# Substitutions in a minibinder against a gamma-glutamylcyclotransferase family protein

The target is a gamma-glutamylcyclotransferase family protein from Culicoides.

Target sequence: MLLSSVIHRHSTNTENSDEIPFKSTLKRVFLYGTLKTGEKNHHLLQCNGNGISKFMCKAITCIKMPLVVATHYNIPFLLNKPGVGYNVKGEIYEVDDQMLKVLDRLEDVGNFYDRETIIFDVLDSNHKESVEAFVYVLNKYPAGLLNESMMSDYRHCHVKRYISPKDRRHGTSKELLWKEY

Starting binder: MDERIREVEDLWDEYDDALHAALDSGSVTEDEADELKDRWAEASAVFMQSDDPDDRRAARRVMRDVIARLRQ

The predicted pose of the binder on its target:
């Protein structure tokens, strides 16, 4: 169901404090890495100070994309190279604008990751169902990253230990990626 | 809230360490690891989101029990 079918979204707000105070539009975000349930950073979605996050469904990308774990900090990366790798499993959350800003900052949107809209198949549905959601992808990446092992489902128990930013000695994820690959 | 975040991050690092050691040694199966992950996820959600300090203490105990089970 597209949110655009909601007939009340006409507010290109010249009316300011108008009628949408209760009808916050939640955005869908697909998470495939450390933010998933049971993964290292999931607690950031649960922190009330970061905004609202509500689990919607398990999902899988309709197109194949490379999901790799790379750098010596073992960071998961999703590469925007359609048709390569696997259909990637993850979780879709409905988030408010405050949480979306937190996620964009965490992913360094516009400098490192880009947030894009793609289509996902809903898992564990009684019938085939597809939804659109935001996903964080690398549009620019060193070619050597394509030589890393690709996976369909990131789980910390199946990969080397992820090293969080607080335990890193130096360098942003972007700097390390281009330095190492 | 910063204290709660820091505590869960420290507990998660301990859990992750114990999980990798247990899988490497074969003392737990992948199915057992998945069960413990589900227990962890449920407990950490309560720990992060509950306003009741008794609930948070109980959740912390569950997280520590998961770590202890992995270290058996």
């Amino acid at each position: 169901m597209l949110l655009s079918s909601v007939i009340h979204r006409h507010s290109t707000n010249t009316e300011n404090s108008d009628e949408i105070p209760f009808k916050s539009t939640l955005k869908r975000v697909f998470l495939y890495g450390t933010l998933k349930t049971g993964e290292k950073n999931h607690h950031l979605l649960q922190c009330n100070g970061n905004g609202i996050s509500k689990f919607m469904c398990k999902a899988i990308t309709c197109i194949k994309m490379p999901l790799v774990v790379a750098t010596h900090y073992n960071i998961p990366f999703l590469l925007n190279k359609p048709g390569v790798g696997y259909n990637v499993k993850g979780e879709i959350y409905e988030v408010d604008d405050q949480m979306l800003k937190v996620l964009d900052r965490l992913e360094d949107v516009g400098n490192f990751y880009d947030r894009e809209t793609i289509i996902f198949d809903v898992l564990d549905s009684n019938h085939k169902e597809s939804v659109e959601a935001f996903v964080y992808v690398l549009n620019k990446y060193p070619a050597g990253l394509l030589n890393e092992s690709m996976m369909s489902d990131y789980r910390h128990c199946h990969v080397k230990r992820y090293i969080s930013p607080k335990d890193r000695r130096h360098g942003t994820s972007k700097e390390l990626l281009w330095k190492e690959y | 809230m910063d204290e709660r975040i820091r505590e869960v991050e420290d507990l998660w690092d301990e859990y992750d360490d114990a999980l990798h050691a247990a899988l490497d040694s074969g003392s737990v199966t992948e199915d057992e690891a998945d069960e413990l992950k589900d227990r962890w996820a449920e407990a950490s959600a309560v720990f992060m989101q509950s306003d009741d300090p008794d609930d948070r203490r109980a959740a912390r105990r569950v997280m520590r029990d998961v770590i202890a089970r992995l270290r058996q």

All structures here are computed, and the binding outcomes are predictions drawn from them, not measurements.

## Trial 1

Is the Glu9→Asp, His20→Lys, Leu23→Arg, Asp34→Asn variant a weaker or stronger partner than its parent, the best design so far? In that order, the original residues contact target His43 and Lys166, the His156 and Val159 backbone, Cys157, and Arg155.

Prediction: Much weaker, with no reliable docking. Adding positive charge near the target's basic loop may hurt.

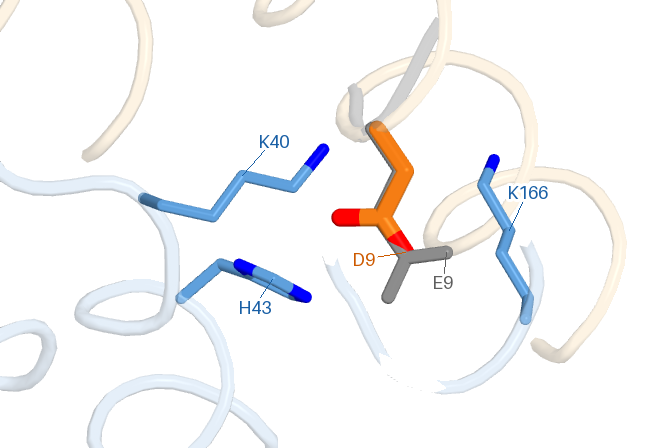
Glu9→Asp, overlaid on the parent's pose, near target Lys40, His43 and Lys166 (old side chain gray, new orange, target blue). Throughout, dashed lines are the polar contacts of just the one model drawn; the text counts only contacts that most of the models share.

## Trial 2

Binder Trp12 lies against target Glu39, Lys40 and His156, while His20 hydrogen-bonds to the target backbone. Which word describes the binding consequence of Trp12→Glu with His20→Phe?

Prediction: Decline, and a large one. Glu12 keeps only target Lys40; Phe20 meets His156 and Arg161 but cannot hydrogen-bond. Either loss could be responsible.

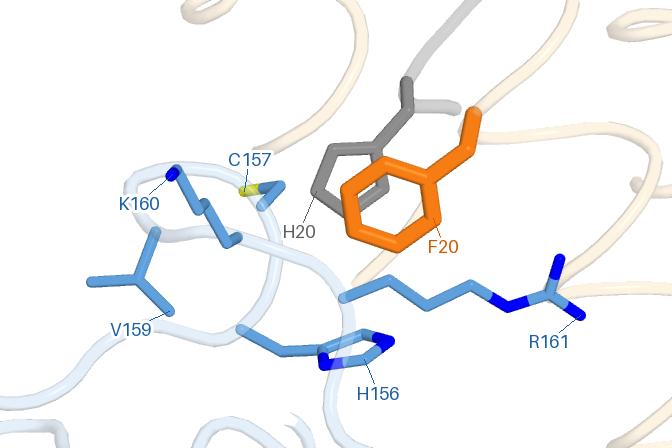
His20→Phe beside target His156, Val159 and Arg161.

## Trial 3

Does binding drop with Val8→Leu, Trp12→Phe, Leu19→Glu and His20→Leu? Val8 touches target His43, Trp12 spans Glu39, Lys40 and His156, Leu19 meets Cys157, and His20 bonds to the backbone.

Prediction: Yes, steeply, and no dependable pose emerges. Leucine's inability to replace His20's hydrogen bonds is one possible cause.

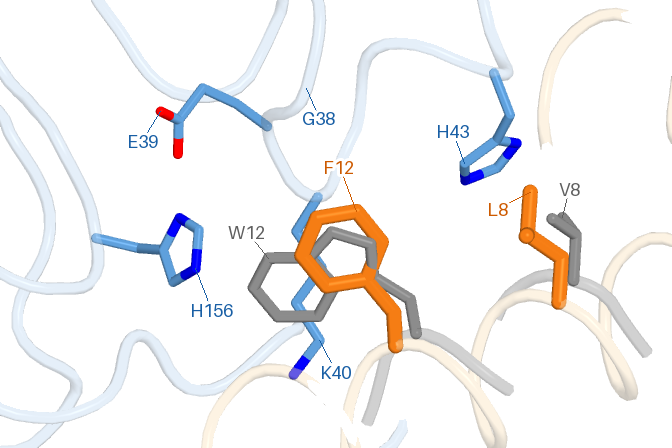
Trp12→Phe and Val8→Leu near target Glu39, Lys40, His43 and His156.

## Trial 4

Asp13 pairs with target Lys40, Leu23 touches Cys157, and Ser44 and Ala45 graze Gln46. Do Asp13→Tyr, Leu23→Val, Ser44→Tyr and Ala45→Val strengthen binding?

Prediction: No, it weakens greatly, and the placement is uncertain. A lost salt bridge or added bulk may be responsible.

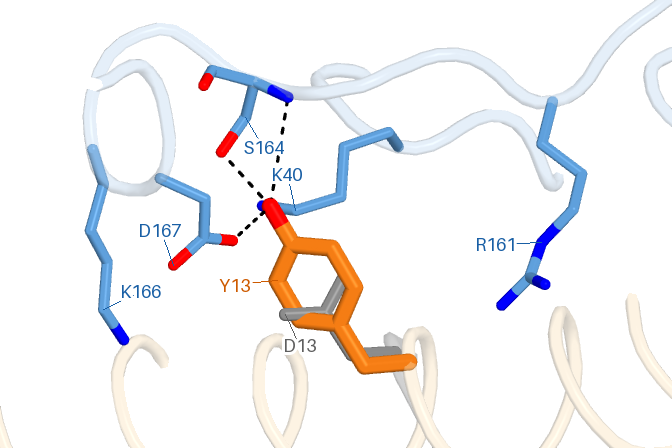
Asp13→Tyr near target Lys40, Arg161, Lys166 and Asp167.

## Trial 5

What do Asp13→His, Asp16→Asn, Leu19→Ile and Asp34→Lys do to affinity? The aspartates pair with target Lys40, Arg161 and Arg155, respectively, and Leu19 touches Cys157.

Prediction: They reduce it sharply, leaving no trustworthy pose. Removing three acids probably spoils the charge match.

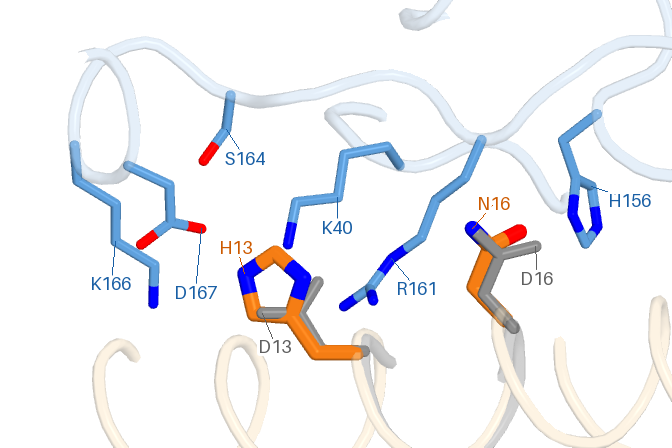
Asp13→His and Asp16→Asn, overlaid on the parent's pose, near target Lys40, His156 and Arg161.

## Trial 6

His20 bonds to the target backbone, Leu23 meets Cys157, Met48 covers His43, Gln46 and Cys47, and Gln49 touches Gln46. Should we expect His20→Phe, Leu23→Val, Met48→Ser and Gln49→Ser to boost binding?

Prediction: No, expect a large decline. The binder shifts: Phe20 rests on target Arg161, Val23 reaches His158, and Ser48 misses Cys47. Lost hydrogen bonds and thinner packing may both contribute.

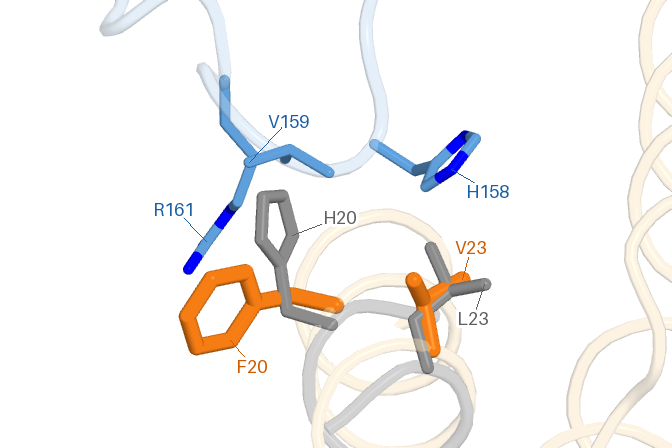
His20→Phe and Leu23→Val near target His158, Val159 and Arg161, with the parent overlaid on the new pose.

## Trial 7

Glu9 engages target His43 and Lys166, and His20 the His156 and Val159 backbone. Is the Glu9→Asn, His20→Tyr variant a weaker or stronger partner?

Prediction: Weaker, it appears. Tyr20 preserves the backbone bonds and adds packing, but Asn9 only brushes target His43. Binder Asp16 and Glu30 also lose hydrogen bonds, so the cost may be spread out.

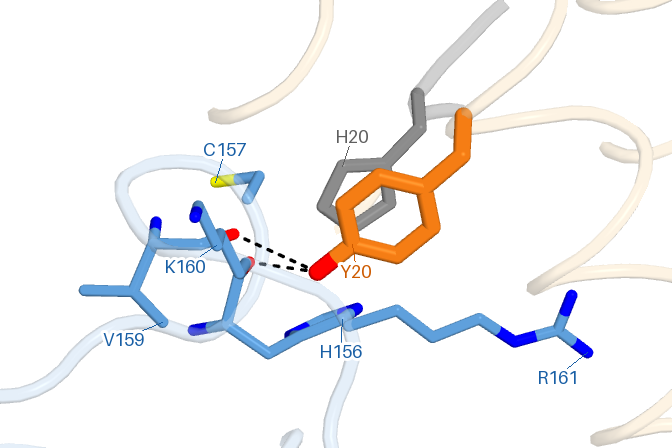
His20→Tyr beside target His156, Val159, Lys160 and Arg161.

## Trial 8

Asp10 and Asp13 pair with target Lys166 and Lys40, Ala45 grazes Gln46, and Met48 covers His43, Gln46 and Cys47. How does binding respond to Asp10→Gln, Asp13→Gln, Ala45→Thr and Met48→Val?

Prediction: Decline. Both salt bridges vanish, Thr45 makes only glancing contact, and Val48 retains just target Gln46. Charge and reach probably both matter.

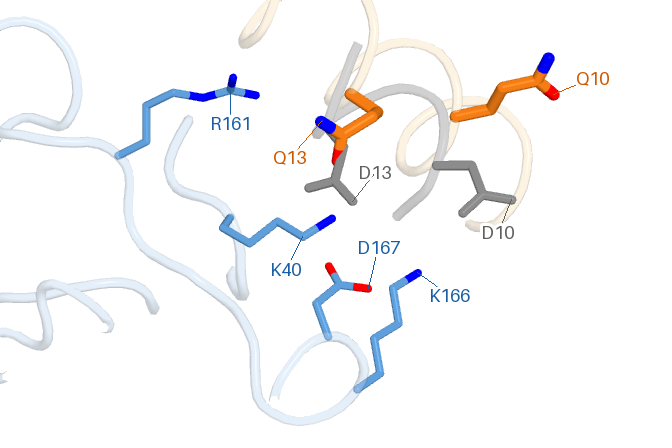
Asp13→Gln and Asp10→Gln near target Lys40, Arg161 and Lys166.

## Trial 9

Ile5, Glu9 and Met48 all touch target His43, while Ala41 skims Thr37 and Gly38. Does binding drop with Ile5→Met, Glu9→Gln, Ala41→Tyr and Met48→Tyr?

Prediction: Yes, severely, with no credible docked arrangement. Two new rings on the binder's second helix may crowd the interface.

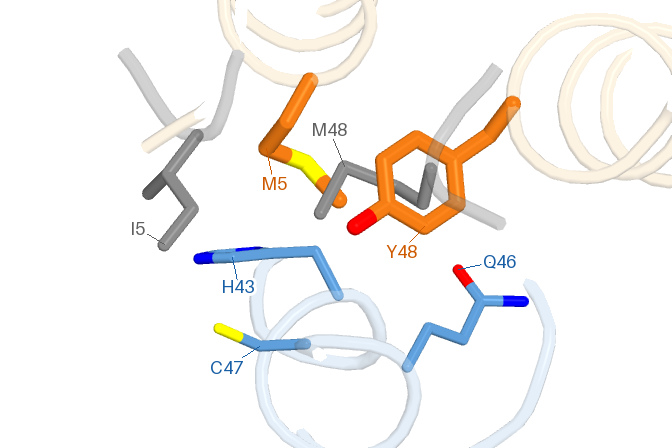
Met48→Tyr and Ile5→Met near target His43, Gln46 and Cys47.

## Trial 10

Glu9 engages target His43 and Lys166, and Trp12 covers Glu39, Lys40 and His156; Glu42 and Ala68 make no lasting contact. Do Glu9→Asn, Trp12→Phe, Glu42→Asp and Ala68→Asp strengthen binding?

Prediction: No, it weakens. Phe12 keeps the same neighbors, and Asn9 hydrogen-bonds to target Lys40 and His43 but loses the salt bridge. That loss could matter, as could helix destabilization by the aspartates.

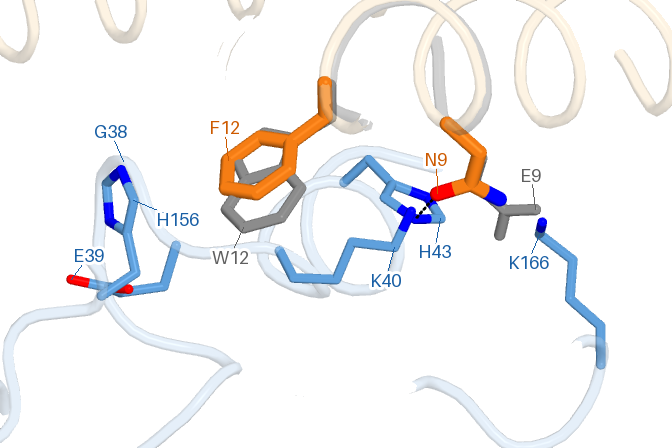
Trp12→Phe and Glu9→Asn near target Lys40, His43, His156 and Lys166.

## Trial 11

Ser44, in the binder's second helix, scarcely reaches target Gln46. What does Ser44→Pro do to affinity?

Prediction: It reduces it greatly. Pro44 makes no steady contact, and binder Met1, Glu9 and Asp16 lose interactions. Proline lacks a backbone amide hydrogen and probably distorts the helix.

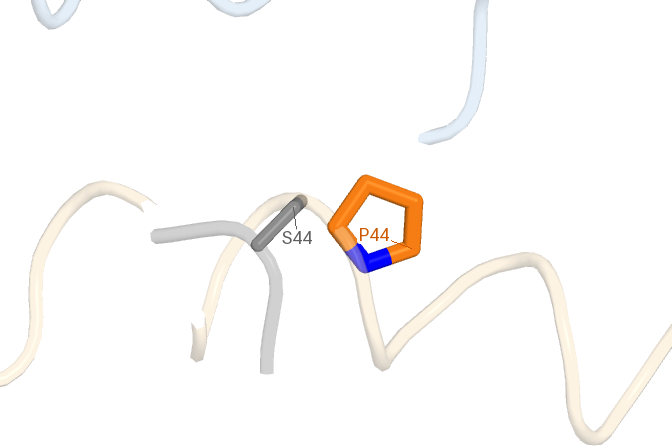
Ser44→Pro, with no target residue near enough to draw.

## Trial 12

Asp17, in the first helix, forms a salt bridge with target Arg161. Should we expect Asp17→Gly to boost binding?

Prediction: Yes, a boost is likely. Gly17 hardly contacts target Arg161, but binder Asp16 and His20 now pack against it. Removing the side chain may let the arginine settle closer. Gly17 carries forward.

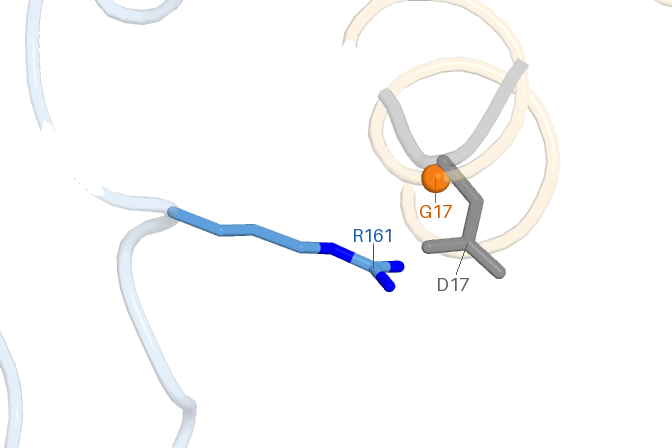
Asp17→Gly beside target Arg161.

## Trial 13

Glu9 hydrogen-bonds to target His43, and Trp12 lies against Glu39, Lys40 and His156. Is the Glu9→Gln, Trp12→Tyr variant a weaker or stronger partner?

Prediction: Much weaker, it appears. Gln9 keeps target His43, but the binder shifts, Tyr12 misses His156, and binder Met1 and Val8 lose their contacts. Neither substitution can be blamed alone.

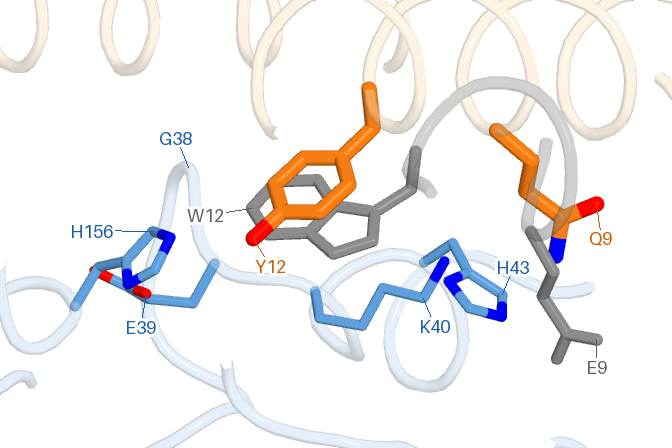
Trp12→Tyr and Glu9→Gln near target Glu39, Lys40, His43 and His156.

## Trial 14

Trp12 covers target Glu39, Lys40 and His156, while binder Lys37 sits near the like-charged Arg155. Which word describes the binding consequence of Trp12→Tyr with Lys37→His?

Prediction: Improvement. Tyr12 hydrogen-bonds to target His156 and the Gly38 and Lys40 backbone. His37 packs against Gly38 and Arg155 and bonds to His156. New bonds and relieved repulsion may both help, though Trial 13 shows that Tyr12 guarantees no gain. Both substitutions carry forward.

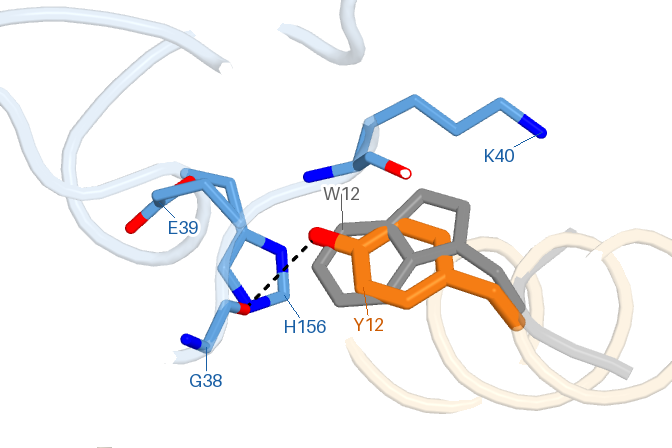
Trp12→Tyr beside target Gly38, Glu39, Lys40 and His156.

## Trial 15

Ile5 now touches target Cys47, Leu19 meets Cys157, Glu30 grazes His158, and His37 contacts Gly38, Arg155 and His156. Does binding drop with Ile5→Ser, Leu19→Glu, Glu30→Gln and His37→Ile?

Prediction: No, it climbs. Ser5 hydrogen-bonds to target His43, Glu19 to His156, and Gln30 to the Cys157 backbone, while Ile37 lies across Arg155, His156 and Cys157. Together these plausibly improve the fit; Glu19 also appeared in Trial 3, so context matters. All four carry forward.

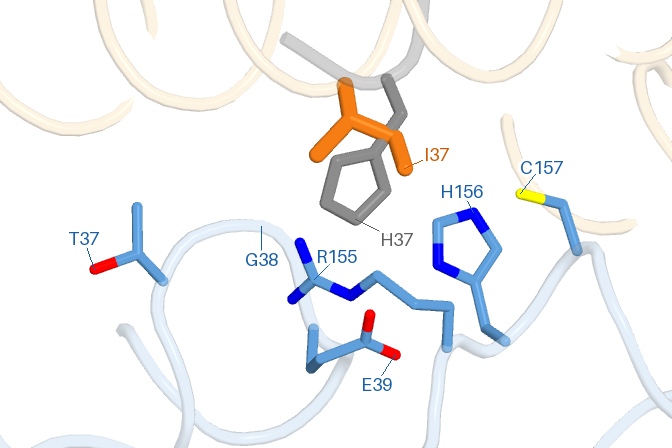
His37→Ile beside target Arg155, His156 and Cys157.

## Trial 16

Binder Ile37 rests against target Arg155, His156 and Cys157. Does Ile37→Ser strengthen binding?

Prediction: No, it weakens. Ser37 only skims target Gly38, Arg155 and His156, and is probably too small to cover this loop.

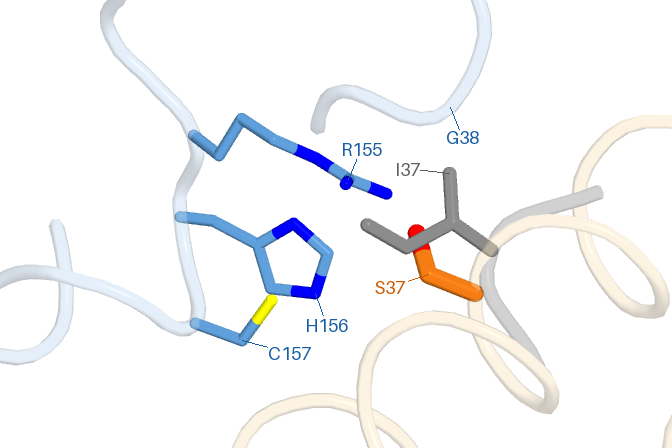
Ile37→Ser near target Gly38, Arg155, His156 and Cys157.

## Trial 17

Binder Tyr15 packs against target His156 and hydrogen-bonds to it. What does Tyr15→Ser do to affinity?

Prediction: It reduces it sharply. Ser15 has no stable contact, and binder Tyr12 and Gln30 each lose a bond to the target backbone. The ring probably braces the surrounding network.

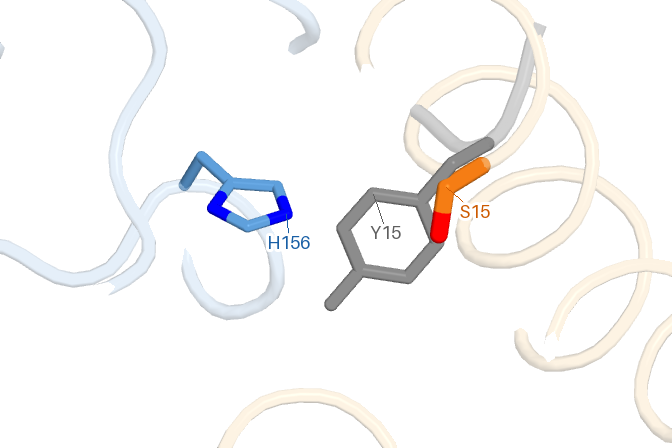
Tyr15→Ser beside target His156.

## What this target wants

The best design comes from Trial 15 and is predicted to bind far better than the starting one, through a confidently modelled interface.

Final binder: MDERSREVEDLYDEYDGAEHAALDSGSVTQDEADELIDRWAEASAVFMQSDDPDDRRAARRVMRDVIARLRQ

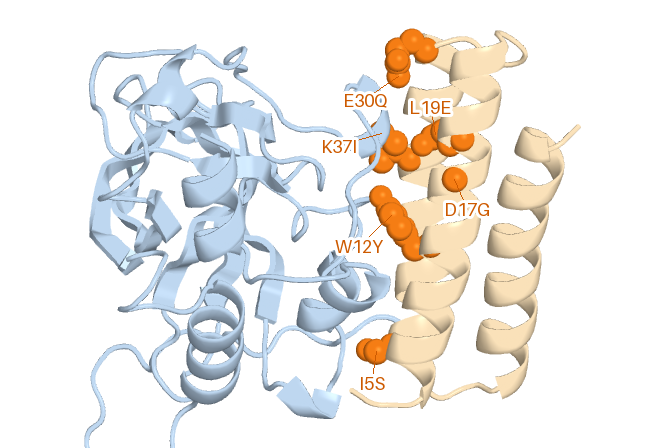
The final complex, with the target pale blue, the binder pale orange and side chains changed from the start as orange spheres.

The predictions favor surrounding target His156 with hydrogen-bonding rings at binder positions 12, 15 and 20, polar Glu19, and a substantial uncharged side chain such as Ile37. Single substitutions support Tyr15, Ile37 and tiny Gly17 beside target Arg161; the other preferences rest on grouped changes.

They also favor acids at binder positions 10, 13 and 16, facing target Lys166, Lys40 and Arg161. Binder Gln30 and Asp34 supply hydrogen bonds at target Cys157 and His158, while Ser5, Val8, Glu9 and Met48 gather around target His43.

Avoid proline at binder position 44 and serine at 15 or 37. More tentatively, avoid replacing Glu9, His20 or Met48, neutralizing Asp10, Asp13 or Asp16, and adding positive charge or bulky second-helix rings against the target's basic surface.